# Design review of a minibinder against a Chloroflexus PemK family protein

The starting design was a three-helix minibinder of 77 residues that rested its first and third helices against a PemK family protein from Chloroflexus. All structures and changes in binding described here were computed, and none was measured.

Target sequence: MSTSKSPRRGEIWQADLGDQTSGLVLIVSTDAFEHLPIRLVARLRPWEDRFAGMVWLQRLEGTWPTRLGKPHAVDLLQLHSIEVHRLRTMVGRAPAIRMDEIAAAIALVVDYNPAG

Starting binder sequence: MQEELMRKLKRLFKFAIRDLPPEERKEAEKEWEELEKEFLKALKKGGDGEKEANKLLQKLLKVYVKYARKAKAARRR

At the binder's N terminus, M1 and L5 lay on target W56 and V55. Along helix 1, L9, L12 and F15 covered a patch formed by target L108, Y112 and P114, while K8 and R11 made salt bridges with target D111.

On helix 3, binder N54 touched target G53, and binder Q58 hydrogen-bonded to the target's own Q58. Binder L61, Y64 and V65 lay along the target helix from D100 to A105. Binder R69 paired with target D100, and binder K62 with target E101, close to the like charge of target R98.

1. V65L likely disfavored complex formation, and strongly. The valine had fitted against target D100 and E101, and the variant could not be placed reliably. The longer leucine may have needed more room than the two helices left it.

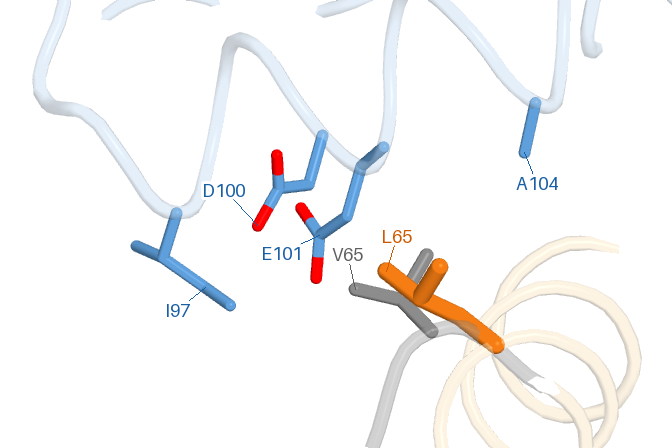
V65L near target I97, D100, E101 and A104, with the old side chain gray, the new one orange and target residues blue. In every panel, a dashed line is a polar contact in that particular model; the text counts only contacts that most of the models share.

2. The L12V+Q58E+K62Y variant was predicted to bind far worse. It had no dependable pose, so only the old contacts offered clues. The replacements shortened a side chain on target L108, Y112 and P114, charged the partner of target Q58, and removed the charge facing target E101. Any of these could have been responsible.

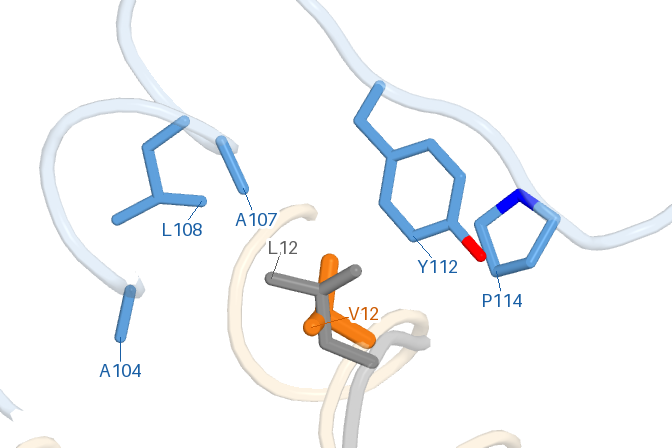
L12V beside target L108, Y112 and P114.

3. After K8N+R11S+N54S, the binder showed predicted parity in affinity with the incumbent, still the starting design. The salt bridges to target D111 gave way to hydrogen bonds, from N8 to target D111 and N113 and from S11 to target N113 and the A115 backbone. Binder S54 stayed on target G53. Neutral polar groups seemed adequate along this loop, but the replacements were not kept.

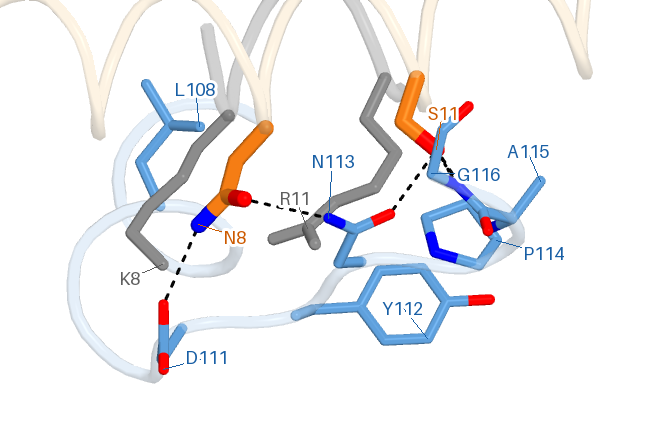
R11S and K8N along target D111, N113, P114 and A115.

4. Once M1W+F15M+Q58N+L61M was in the sequence, expected affinity was far lower. The original residues had met target W56, P114, Q58 and the helix around A104, respectively. With changes spread so widely and no trustworthy model of the complex, the loss could not be traced to one site.

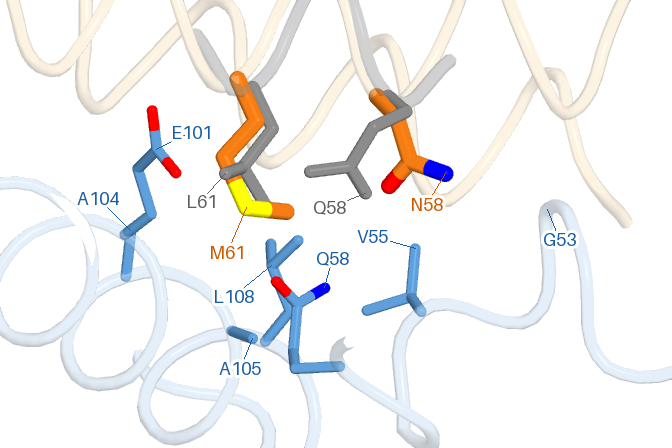
L61M and Q58N facing target Q58, E101, A104 and A105.

5. A74I likely left complex formation unaffected. Neither side chain, late in helix 3, stayed in touch with the target, so the added hydrophobic bulk presumably had nothing to cover. The alanine remained.

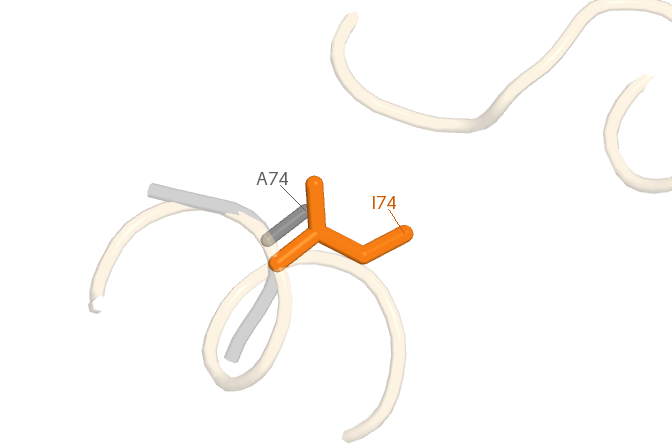
A74I, with no target residue near enough to draw.

6. The L57N variant bound about the same in the prediction and was not adopted. Although the position lay among the contacting residues of helix 3, neither leucine nor asparagine engaged the target consistently.

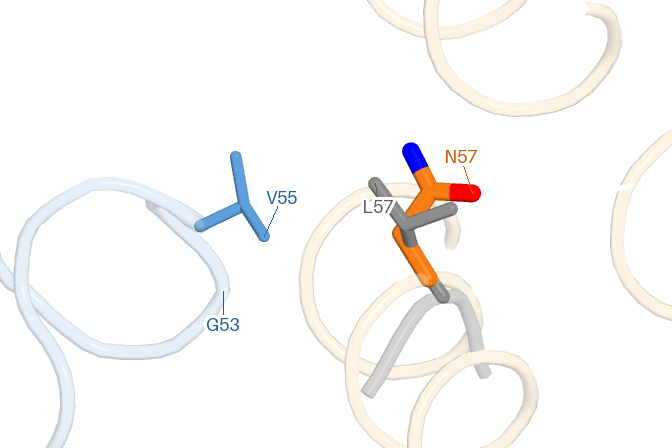
L57N near target G53 and V55.

7. After L5W+L61H+K62H+R69K, the binder showed a large computed loss in affinity relative to the incumbent. W5 spread from target V55 onto W56 and L108, and K69 kept the salt bridge to target D100. Both histidines hydrogen-bonded to target E101, H61 through its backbone, but the salt bridge there vanished, as did the bond between binder Q58 and target Q58. Those losses, or a polar ring against target A104 and A105, may have outweighed the added packing.

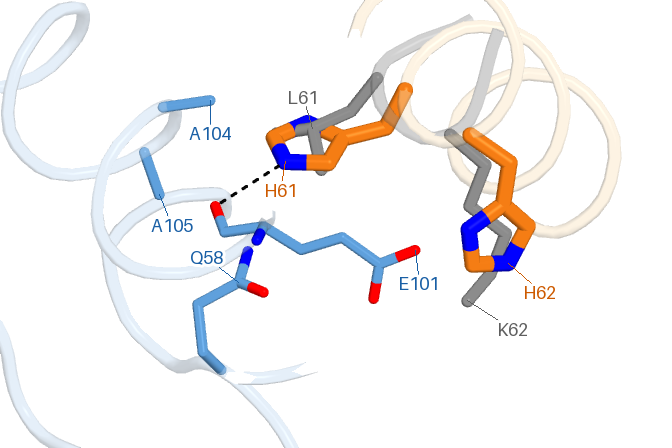
L61H and K62H beside target Q58, E101, A104 and A105.

8. With N54T+Q58Y+V65D+R69I in place, predicted affinity was much lower, and the binder's placement was uncertain. V65D put an acid where valine had met target D100 and E101, while R69I removed the positive partner of D100. Charge repulsion was a plausible cause, though the replacements facing target G53 and Q58 could also have contributed.

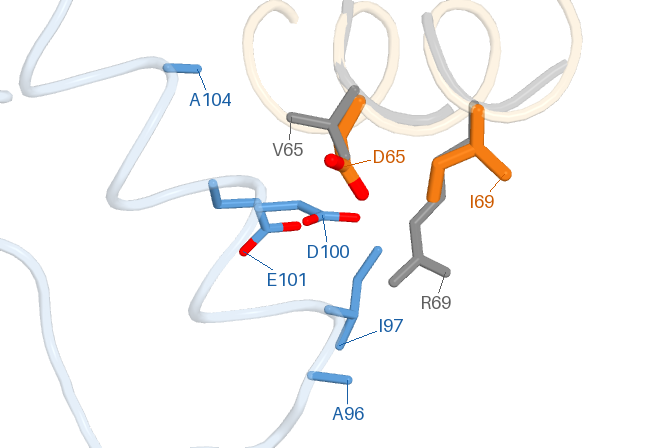
V65D and R69I laid onto the earlier design's pose, near target I97, D100 and E101.

9. K8Q+F15H+K55L likely favored complex formation, and the variant became the incumbent. Q8 still lay against target D111, without the salt bridge, and H15 kept a ring on target P114. L55 reached target A52, where lysine had made no lasting contact. That new nonpolar contact may have helped, but the step did not isolate it.

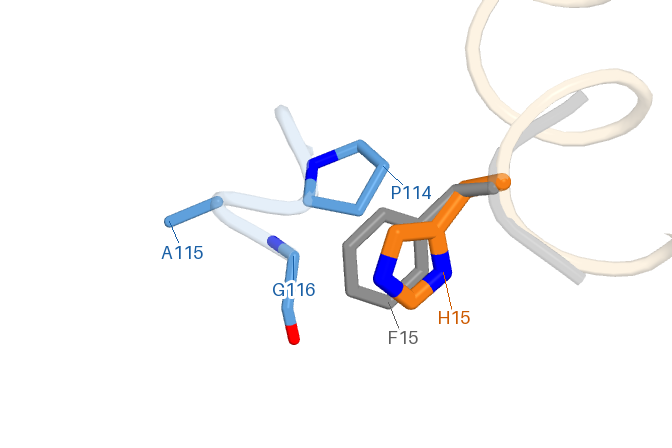
F15H beside target P114, A115 and G116.

10. The N54Q variant was predicted to bind better and was carried forward. Glutamine rested on target G53 as asparagine had, while binder K51 gained hydrogen bonds to the backbone of target R50 and A52. The extra methylene apparently let this part of helix 3 settle more favorably against the loop.

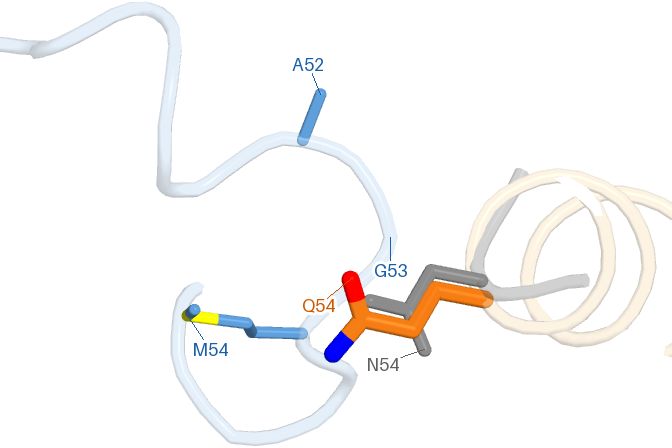
N54Q against target A52, G53 and M54.

11. After Q8K+L55E+R77Q, modelled affinity fell below the incumbent's. K8 recovered its salt bridge to target D111, but binder R11 lost its own. E55 only grazed target A52 and G53, and binder K51 let go of the target backbone. Position 77 stayed clear of the interface, so the cost probably arose at position 55 or 8.

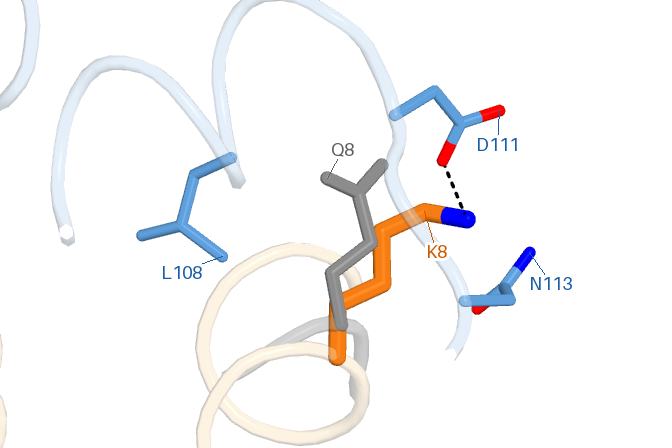
Q8K near target L108, D111 and N113.

12. Once Q8V+L55S+L61I was introduced, computed affinity was far lower. V8 added contact with target L108, but S55 no longer reached target A52, and position 61 shifted from target A104 and A105 to E101 and L108. Binder K51 and L57 also lost their holds on the target loop. Branching close to the backbone may have made isoleucine a poor fit over the alanines, though the shortened residue 55 was also suspect.

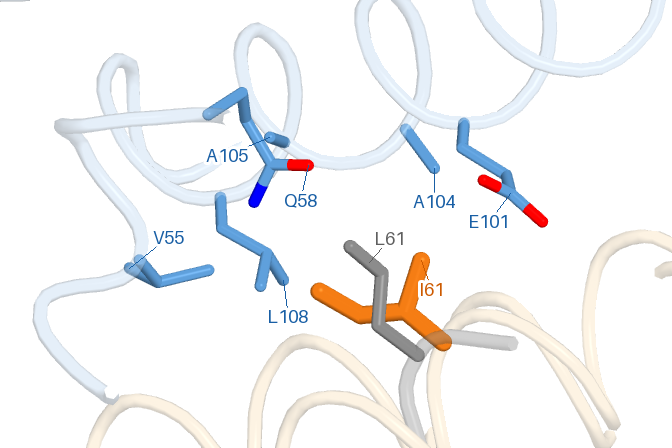
L61I among target E101, A104, A105 and L108.

13. K51F likely disfavored complex formation by a wide margin. The ring leaned on target A52 but could not reproduce lysine's hydrogen bonds to the backbone of target R50 and A52. Binder R11 also parted from target D111, and binder L57 from target V55, suggesting that this single replacement disturbed how both helices sat.

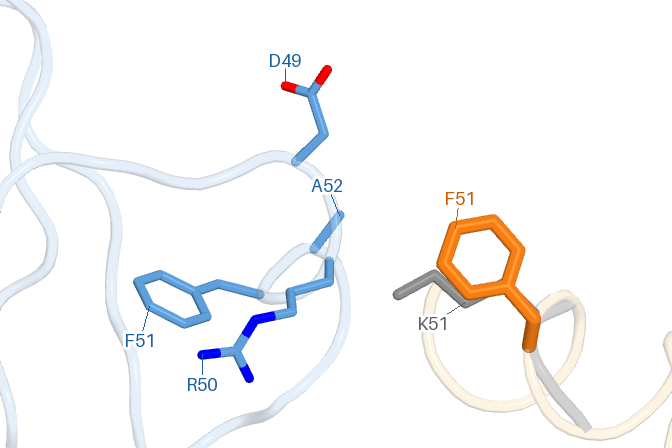
Binder K51F beside target D49, R50, F51 and A52.

14. The L12V+K51W+K62S variant was expected to bind far worse, and no convincing complex emerged. It shrank the leucine on target Y112 and P114, replaced the lysine bonded to the target loop, and removed the salt bridge partner of target E101. Step 13 made the aromatic at position 51 a suspect without clearing the other replacements.

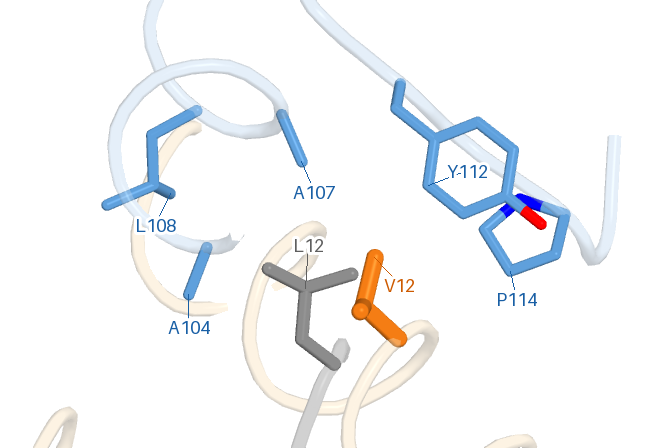
L12V near target A107, L108, Y112 and P114.

15. After L5M+H15M+Q54E+K62H, the binder showed a steep predicted loss against the incumbent. M5, M15 and E54 met target V55, P114 and G53, much like their predecessors, but H62 offered target E101 a hydrogen bond in place of a salt bridge. Binder M1, R11 and K51 lost their links to target W56, D111 and R50, respectively. The loosening looked too widespread to assign to one replacement.

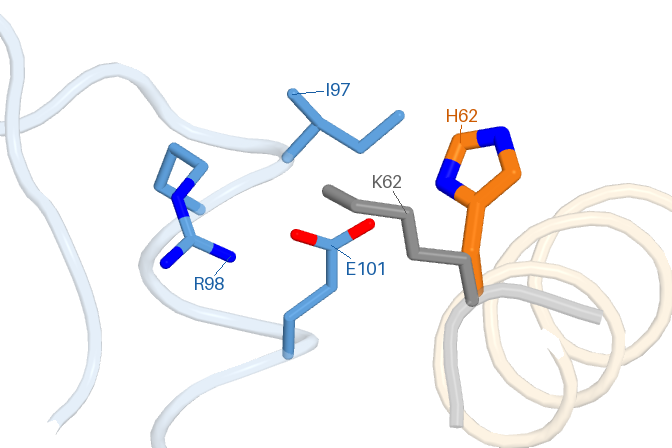
K62H facing target I97, R98 and E101.

16. With R11N+K51Y+K62V+R69V in the sequence, modelled affinity was far lower, and the pose was unreliable. Every replacement removed a positive side chain, and together these had engaged target D111, E101, D100 and the loop backbone. Losing so much complementarity to an acidic surface was a reasonable explanation.

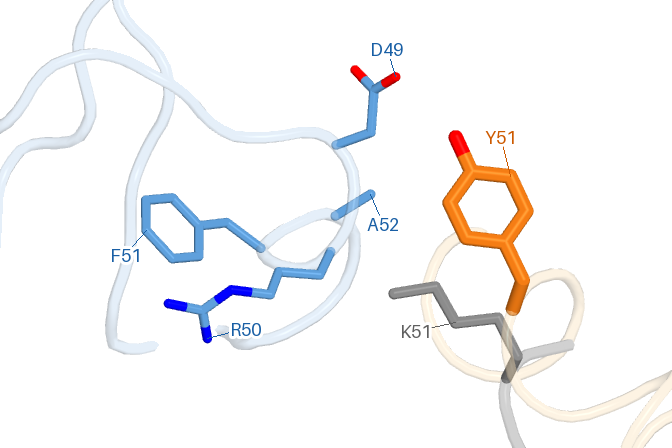
Binder K51Y near target D49, R50, F51 and A52.

17. K26R likely made little difference to complex formation and was not retained. It preserved the charge at a helix 2 position where neither residue had a persistent target partner.

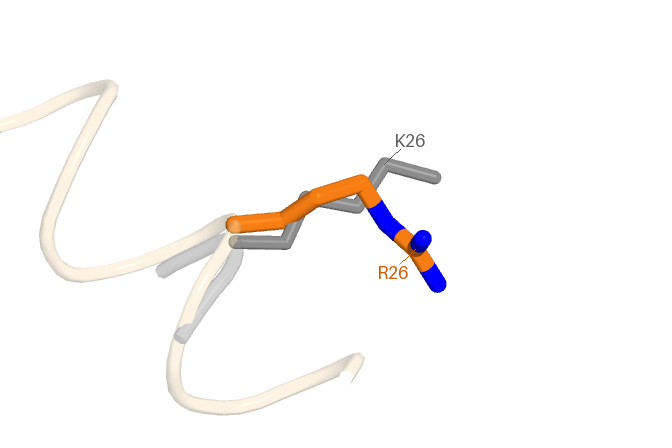
K26R, with no target residue within drawing distance.

18. The L57N variant of the incumbent was predicted to bind about as well as its parent. Leucine had by now settled on target V55, which asparagine merely brushed. Binder Q54 gained a hydrogen bond to the target A52 backbone and contact with target M54, binder L61 reached target V55, and binder Q8 stopped packing against target D111. The changes seemed to cancel, and the incumbent stood.

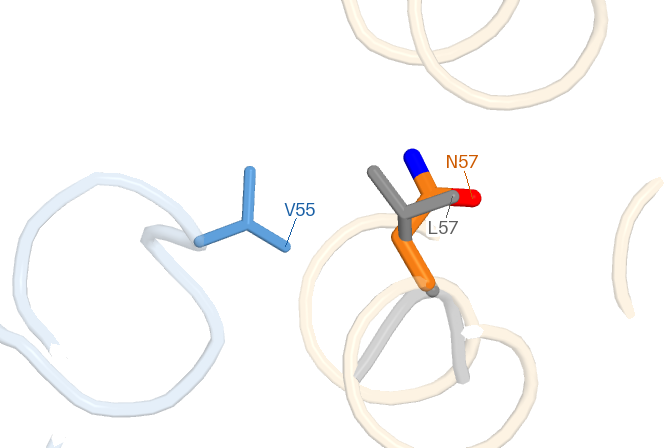
L57N beside target V55.

19. After Q2N+K41A+L57N+K62R, the binder showed a predicted gain in affinity and replaced the incumbent. R62 kept the salt bridge to target E101, still near target R98. N57 skimmed target G53 and V55, and positions 2 and 41 stayed off the interface. Binder L12 regained target L108 and binder Q54 bonded to the target A52 backbone, while binder K51 lost its backbone bonds and binder Q8 its packing on target D111. L57N alone had been neutral, and the contacts did not show which replacement or combination helped.

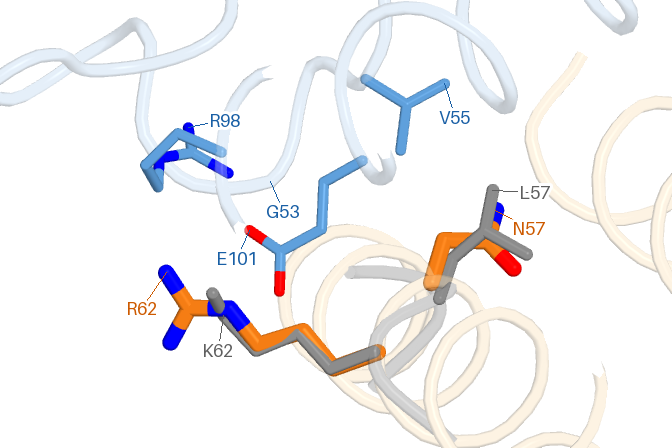
K62R and L57N with target G53, V55, R98 and E101.

The design from step 19 was the best overall and was predicted to bind far better than the start, with a confidently modelled interface. It carried Q2N+K8Q+F15H+K41A+N54Q+K55L+L57N+K62R.

Final binder sequence: MNEELMRQLKRLFKHAIRDLPPEERKEAEKEWEELEKEFLAALKKGGDGEKEAQLLNQKLLRVYVKYARKAKAARRR

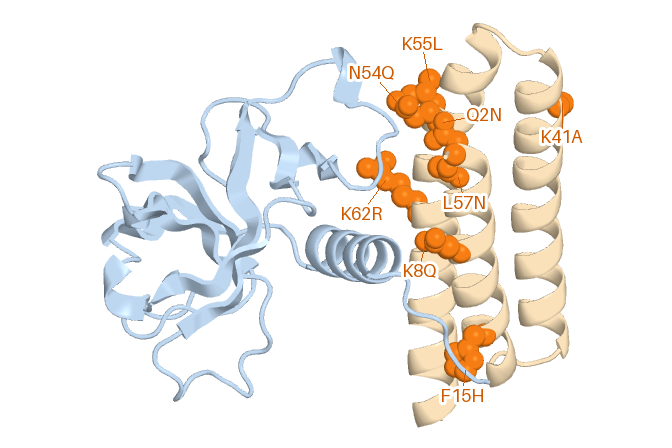
The final complex, with the target pale blue, the binder pale orange and side chains that differ from the start as orange spheres.

Against the target helix, the predictions favored closely fitted hydrophobic residues flanked by positive charge: binder L61 and Y64 on target A104, binder V65 on target D100 and E101, lysine or arginine at position 62 for target E101, and R69 for target D100. Leucine at position 65 alone caused a large predicted loss. Every variant that replaced L61 or lacked lysine or arginine at position 62 also fared badly, always alongside other replacements.

At the target loop around A52 and G53, the predictions favored glutamine at binder position 54 and, less certainly, leucine at 55, with binder Q58 kept for target Q58. Position 57 accepted leucine or asparagine. Aromatic residues at binder position 51 were best avoided, even though the lysine's backbone bonds were absent from the final complex.

On the helix 1 side, the favored design kept M1 on target W56, L9 and L12 on the patch around target L108, and a ring at position 15 on target P114. Binder R18 bonded to the backbone of target G116. Target D111 did not appear to need a salt bridge, and a hydrogen bond from neutral binder Q8 served there in the final model.